# Side-chain substitutions in a nanobody against a DUF2383 protein

The target is a DUF2383 domain-containing protein from Eubacteriales.

Target sequence: MQLSQKEKMLLEDLKSHEQMFAQKCSEFANQAQDPQLKQIFQNMAQHEQQHVRKIDQSLSQTSGTSGQSQGMTGQKDSMLCHDMLSTEKYLSGAYNTVIFEIQDTSLRQDLNSIQSEKQRQGEEIFRYMQSKGMYTVH

Starting nanobody binder, numbered sequentially along the chain: QLQLVESGGGLVQAGGSLRLSCTASGSTLNMGWFRQGPGKEREFVAYIARFSGTTYYADSVKGRFTISRDNAKNTLYLQMNSLKSEDTAVYYCAAKTFGLLLADGVWGKGTRVTVSS

Folding the sequences together gives this model.
């Protein structure tokens, strides 16, 4: 099925966010002090790159290289977790928005699968935070 | 706060060329150009993705305009060739740091392009 220019631009917007998020996951893995959290963020980075490739299949494009990020500073592991949860929430919402604009059912299903993965990643971070007593602050 | 500043607008004769620039105060995700002609609604002109470099153009400018970006300088360009009187407009740079739909992002103040016959 041929994508409209609107669909292509929305998918390109999602792809750019996934690329930025993959970079963020890798950078946060480097910053995290707890080895368990490092592994969580490293696994997330790999999954986000898989999401980029899935979107590229629909766009019939090869993946570009990730951009370089600057300005990373050390942060407490709890702040890294909260930031990652906020980002996952926002991206999950972006997928929901795009899904309603897509004509092809198979593509909708692929995007739904990626959105579900983001919810599982969010739960993994939440369970990690719960296990470390990070989640009770108001 | 992200800020966008356009430059390079001016008066040019039909058939001529002009290059617009837009400098961002910080890193951006996807960027693009919009324009608003006299008495007209604002319209999409061109889009470029930050990482892949993928571009999209409005049909009215395809083949005549080229969008590009220099991420190291936080600068967006629009090379406009074979200009027509219909290209007369205020040209706006737009960018997102996060989120969908470039039109909902941050906008520059615009730079005026006038194409005389």

All structures and binding effects described here are computed predictions, not measurements.

## The target helix around Asp13 and Ser16

The first variant changes binder arginine 50 to leucine and lysine 96 to aspartate. The predicted effect on binding is negative. Arg50 only grazes the target, and neither Leu50 nor Lys96 holds a steady contact. Asp96 forms a hydrogen bond to target His17, but also places a negative charge near target Asp13. Repulsion between the carboxylates is a plausible cause, although the two substitutions are not tested separately.

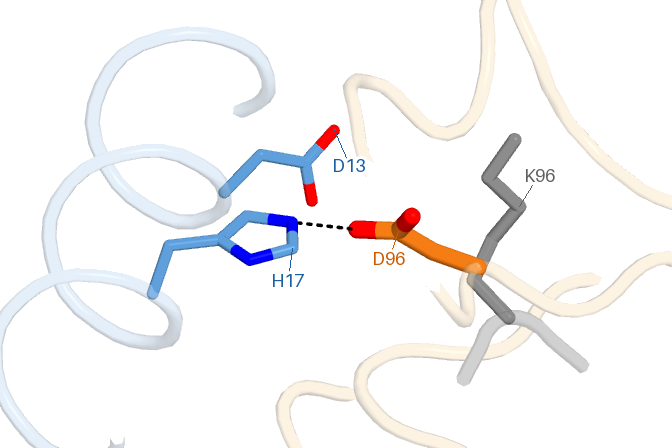
Lysine 96 to aspartate near target Asp13 and His17, with the old side chain in gray, the new one in orange and target residues in blue. Only one of the repeated predictions is pictured each time, with dashes for its possible hydrogen bonds; the text goes by what most predictions agree on, which may be fewer bonds.

Returning to the starting design, the next variant changes phenylalanine 51 to tyrosine and tyrosine 56 to threonine. Its predicted affinity is far lower. Binder Phe51 rests against target Ser16, Gln19, Met20 and Ser66, while Tyr56 covers target Gln5, Lys8 and Met9. The variant cannot be placed reliably on the target, so its contacts are unknown. Either the added hydroxyl at 51 or the missing ring at 56 could disturb the fit.

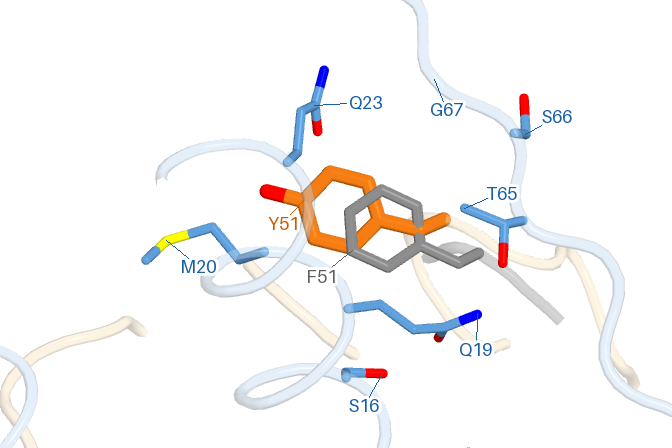
Phenylalanine 51 to tyrosine, with target residues including Ser16, Gln19, Met20 and Ser66.

When binder alanine 49 is changed to methionine, the modelled complex is much weaker. The alanine methyl group sits against target Glu12, and no dependable binding arrangement emerges with methionine. This suggests that there is too little room for a long side chain.

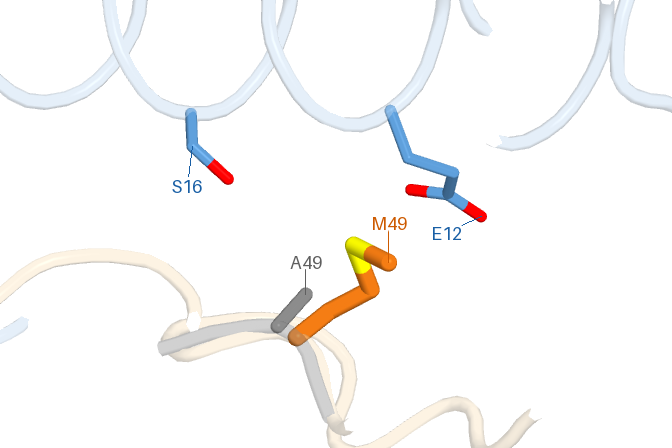
Alanine 49 to methionine beside target Glu12 and Ser16.

As a result of changing binder phenylalanine 51 to tryptophan, predicted affinity falls sharply. The phenyl ring lies along target Ser16, Gln19 and Met20, whereas the tryptophan variant's position on the target is uncertain. Aromatic character alone seems insufficient here, perhaps because the larger indole does not fit the same surface.

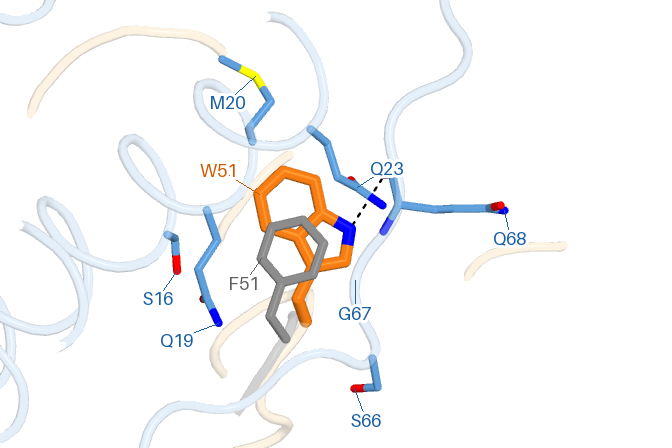
Phenylalanine 51 to tryptophan, with target residues including Ser16, Gln19, Met20 and Gln23.

Changing binder tyrosine 47 to methionine has a strongly negative effect on predicted binding. Tyr47 does two jobs, lying against target Met9 and Glu12 and hydrogen bonding to target Asp13. Methionine offers neither a flat ring nor a hydroxyl, which may account for the loss, though there is no trustworthy model of the new complex.

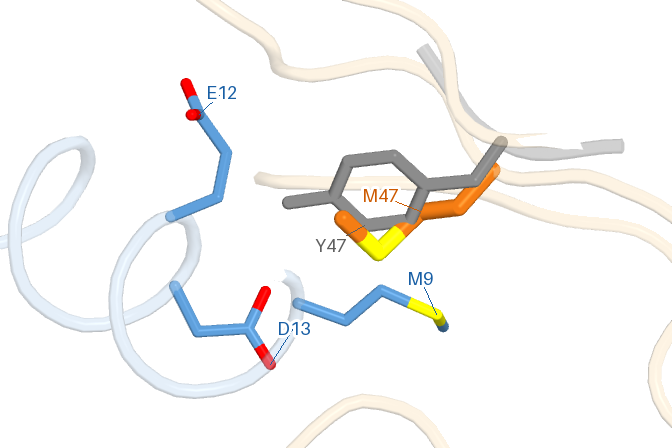
Tyrosine 47 to methionine near target Met9, Glu12 and Asp13.

The variant combining leucine 29 to tryptophan with asparagine 30 to glutamine has far lower computed affinity than the starting design. Binder Leu29 contacts target Ser16, His17 and Met20, and Asn30 hydrogen bonds to target Asp13 and Ser16. Both replacements are larger, so crowding or misaligned hydrogen bonds are possible. With two changes and no reliable structure, neither can be singled out.

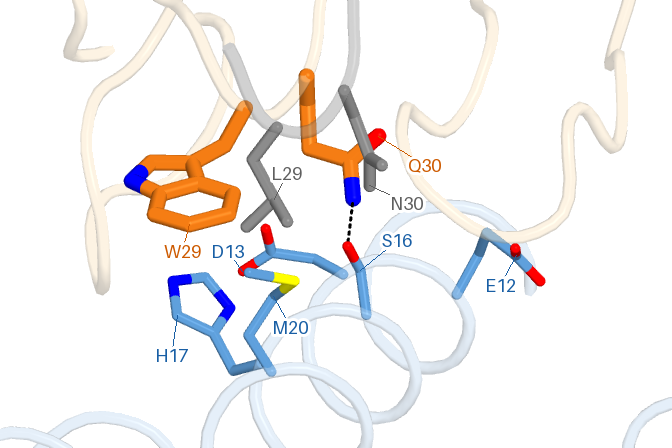
Leucine 29 to tryptophan and asparagine 30 to glutamine, with target Glu12, Asp13, Ser16, His17 and Met20.

## The surface around target Met9

When binder tyrosine 56 is changed to phenylalanine, the modelled complex is about as tight as before. Either ring covers target Gln5, Lys8 and Met9, so the hydroxyl appears dispensable. The starting sequence remains the best design so far.

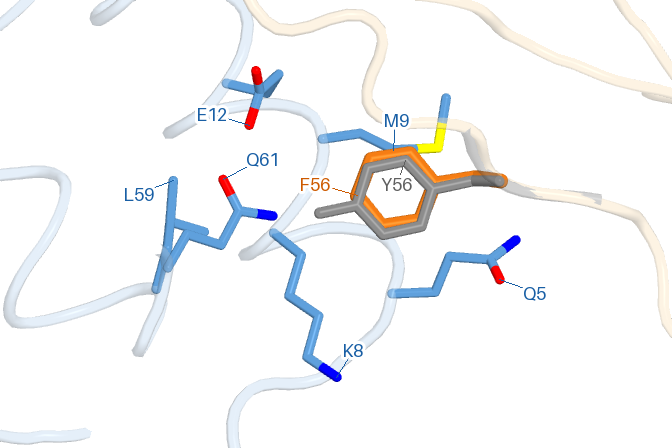
Tyrosine 56 to phenylalanine, with target residues including Gln5, Lys8 and Met9.

On changing binder glycine 105 to tyrosine, predicted affinity increases. Glycine has no lasting contact, and tyrosine only brushes target Met9. Elsewhere, however, binder Lys96 gains a salt bridge to target Asp13, while Asn30 and Tyr47 gain hydrogen bonds to the target backbone at Glu12 and Met9, respectively. Binder Leu29, Ala49 and Gly99 lose their respective contacts with target Ser16, Glu12 and His17. The benefit may therefore be indirect, arising from how the binder settles on the helix. Tyr105 is carried forward.

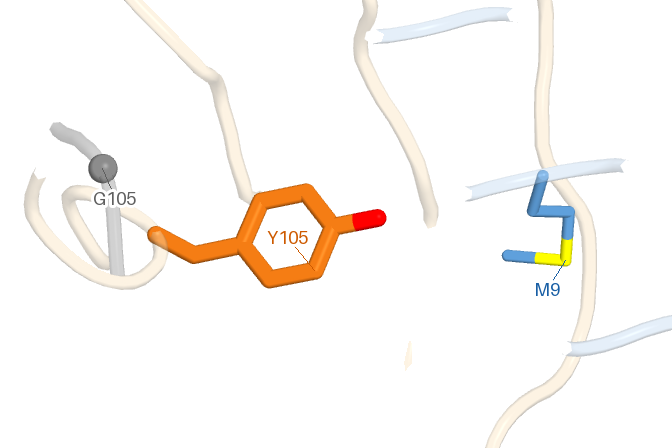
Glycine 105 to tyrosine beside target Met9.

## Target His17 and the neighbouring helix

Changing binder leucine 29 to phenylalanine together with threonine 97 to glutamine has a strongly negative predicted effect. In the best design so far, Leu29 leans on target His17, and binder Thr97 lightly touches target His17 and Tyr90. The variant yields no convincing complex. Both variants with an aromatic residue at 29 fare badly, hinting at limited space, but each carries a second substitution.

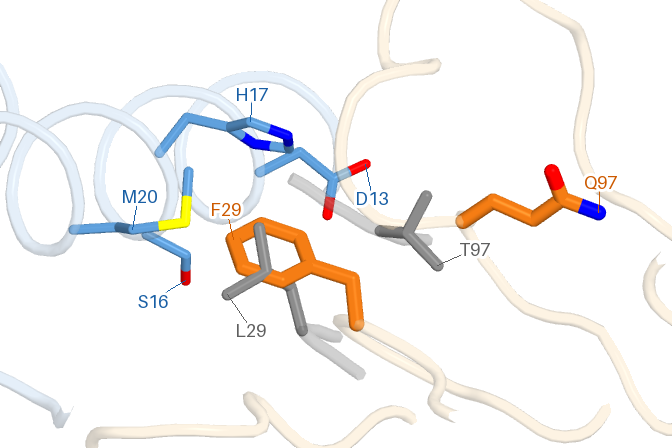
Leucine 29 to phenylalanine and threonine 97 to glutamine, with target Asp13, Ser16, His17 and Met20.

The variant changing leucine 102 to isoleucine has higher predicted affinity than the best design so far. Binder Leu102 contacts only target Ala94, whereas Ile102 reaches target Asp13, Leu14, His17, Ala94, Thr97 and Val98, much the same patch that binder Leu100 occupies in the starting design. The backbone of binder Gly99 also gains a hydrogen bond to target Tyr90. Isoleucine is the same size as leucine but branches closer to the backbone, so shape probably matters on this partly hydrophobic surface. Ile102 is kept.

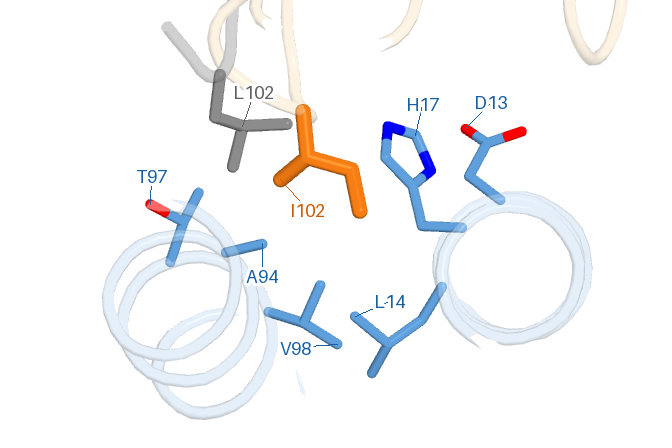
Leucine 102 to isoleucine, with the old binder laid onto the new pose beside target Asp13, Leu14, His17, Ala94, Thr97 and Val98.

When binder lysine 96 is changed to threonine and isoleucine 102 back to leucine, the modelled complex is much weaker. Thr96 only skims target Asp13 and His17, and the salt bridge disappears. Leu102 here retains much of the isoleucine's patch but misses target Thr97 and Val98. Lost charge pairing and poorer packing may both contribute.

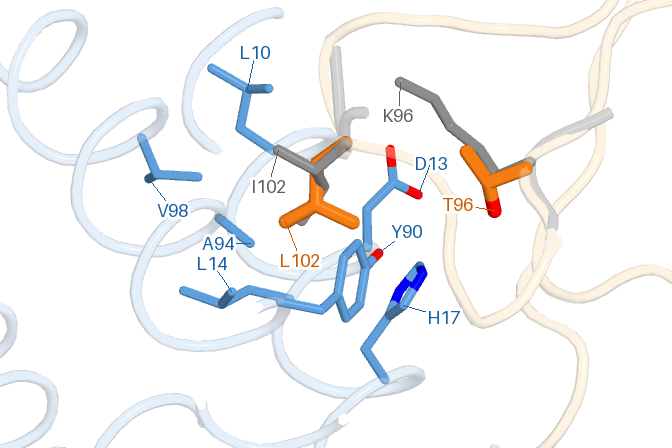
Isoleucine 102 to leucine and lysine 96 to threonine, with target residues including Asp13, Leu14, His17, Ala94 and Val98.

## Contacts near target Glu12 and Tyr90

As a result of changing binder serine 52 to leucine and phenylalanine 98 to aspartate, computed affinity drops steeply. Leucine cannot reproduce the serine's hydrogen bond to target Glu12. Phe98 nestles among target His17, Met20, Thr87, Tyr90 and Leu91, of which Asp98 keeps only Met20. A small charged group seems poorly suited to this largely nonpolar site, although the blame cannot be divided between the substitutions.

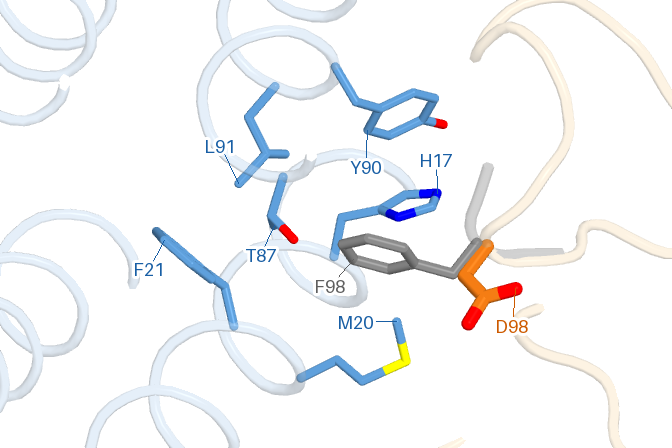
Phenylalanine 98 to aspartate among target His17, Met20, Phe21, Thr87, Tyr90 and Leu91.

The predicted effect of changing binder phenylalanine 98 to tyrosine is roughly neutral. The ring stays against target Met20, Thr87 and Tyr90 and adds a hydrogen bond to Thr87, while giving up His17 and Leu91. These changes appear to balance, and Phe98 stays.

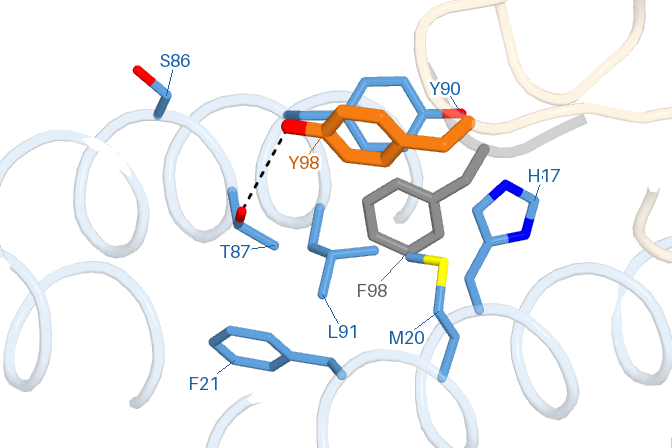
Phenylalanine 98 to tyrosine, with target residues including His17, Met20, Thr87 and Tyr90.

The variant combining tyrosine 47 to phenylalanine with glycine 99 to serine has far lower predicted affinity than the best design so far. Binder Phe47 still meets target Met9 and Glu12, but the hydrogen bonds to target Asp13 and the Met9 backbone are gone. Ser99 lacks the glycine's backbone bond to target Tyr90, and binder Ser52 and Thr54 lose their bonds to target Glu12. The result fits a need for the Tyr47 hydroxyl, though replacing a flexible glycine could also distort the loop.

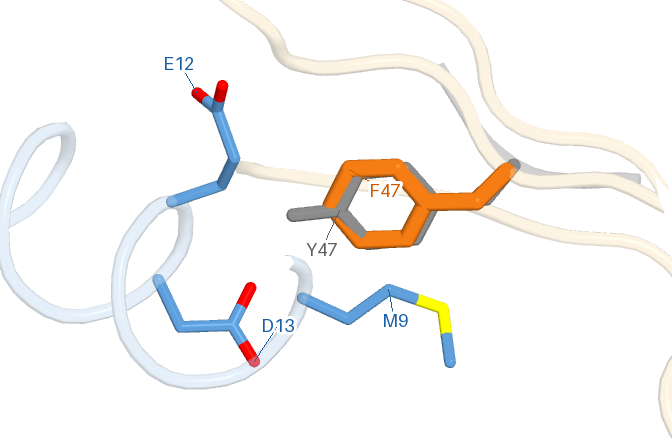
Tyrosine 47 to phenylalanine near target Met9, Glu12 and Asp13.

## The backbone of the binder's CDR3 loop

When binder leucine 100 is changed to methionine, the complex is predicted to be about equally tight. At this stage, either residue engages the target through a backbone hydrogen bond to Tyr90, which probably explains why the exchange matters little. Leu100 is retained.

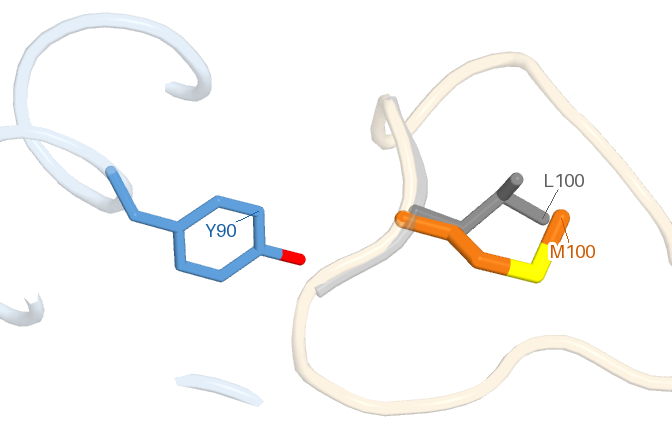
Leucine 100 to methionine beside target Tyr90.

As a result of changing binder threonine 97 to valine and leucine 101 to proline, predicted affinity rises. Position 97 remains in glancing contact with target His17 and Tyr90, and position 101 has no persistent contact before or after. Binder Ala49 regains its contact with target Glu12, but the contacts do not clearly explain the gain. Proline may stiffen the loop, although neither substitution is tested alone. Both are kept.

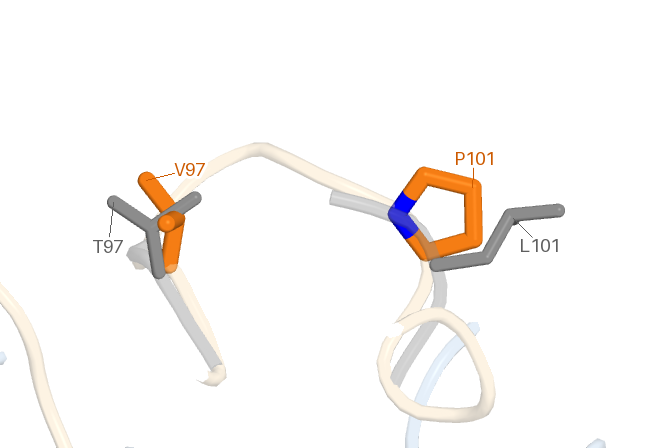
Threonine 97 to valine and leucine 101 to proline, with no target residue close enough to be drawn.

## The interface as a whole

The best design overall carries Val97, Pro101, Ile102 and Tyr105. It is predicted to bind far better than the starting design, and its interface is modelled with confidence.

Final sequence: QLQLVESGGGLVQAGGSLRLSCTASGSTLNMGWFRQGPGKEREFVAYIARFSGTTYYADSVKGRFTISRDNAKNTLYLQMNSLKSEDTAVYYCAAKVFGLPIADYVWGKGTRVTVSS

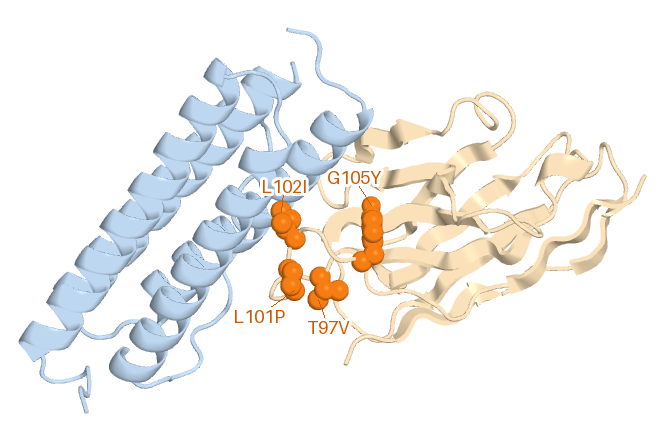
The whole final complex, with the target in pale blue, the binder in pale orange and side chains that differ from the start as orange spheres.

The predictions favor a binder that supplies polar partners for target Glu12 and Asp13: hydrogen bonds from Asn30, Tyr47 and Ser52, and a positive charge from Lys96. Around this center they favor well-fitted packing, with binder Phe51 against target Ser16 and Gln19, and Ile102 between target Leu14, Ala94 and Val98. Either phenylalanine or tyrosine serves at binder positions 56 and 98. Tyr105 and the Val97 and Pro101 pair are favored despite little direct contact.

The predictions argue against extra bulk at binder positions 49 and 51, and against replacing Tyr47. On the less certain evidence of paired substitutions, they also discourage enlarging Leu29 or Asn30, losing the ring at 56, removing or reversing the charge at 96, placing an acid at 98, and replacing Ser52 or Gly99.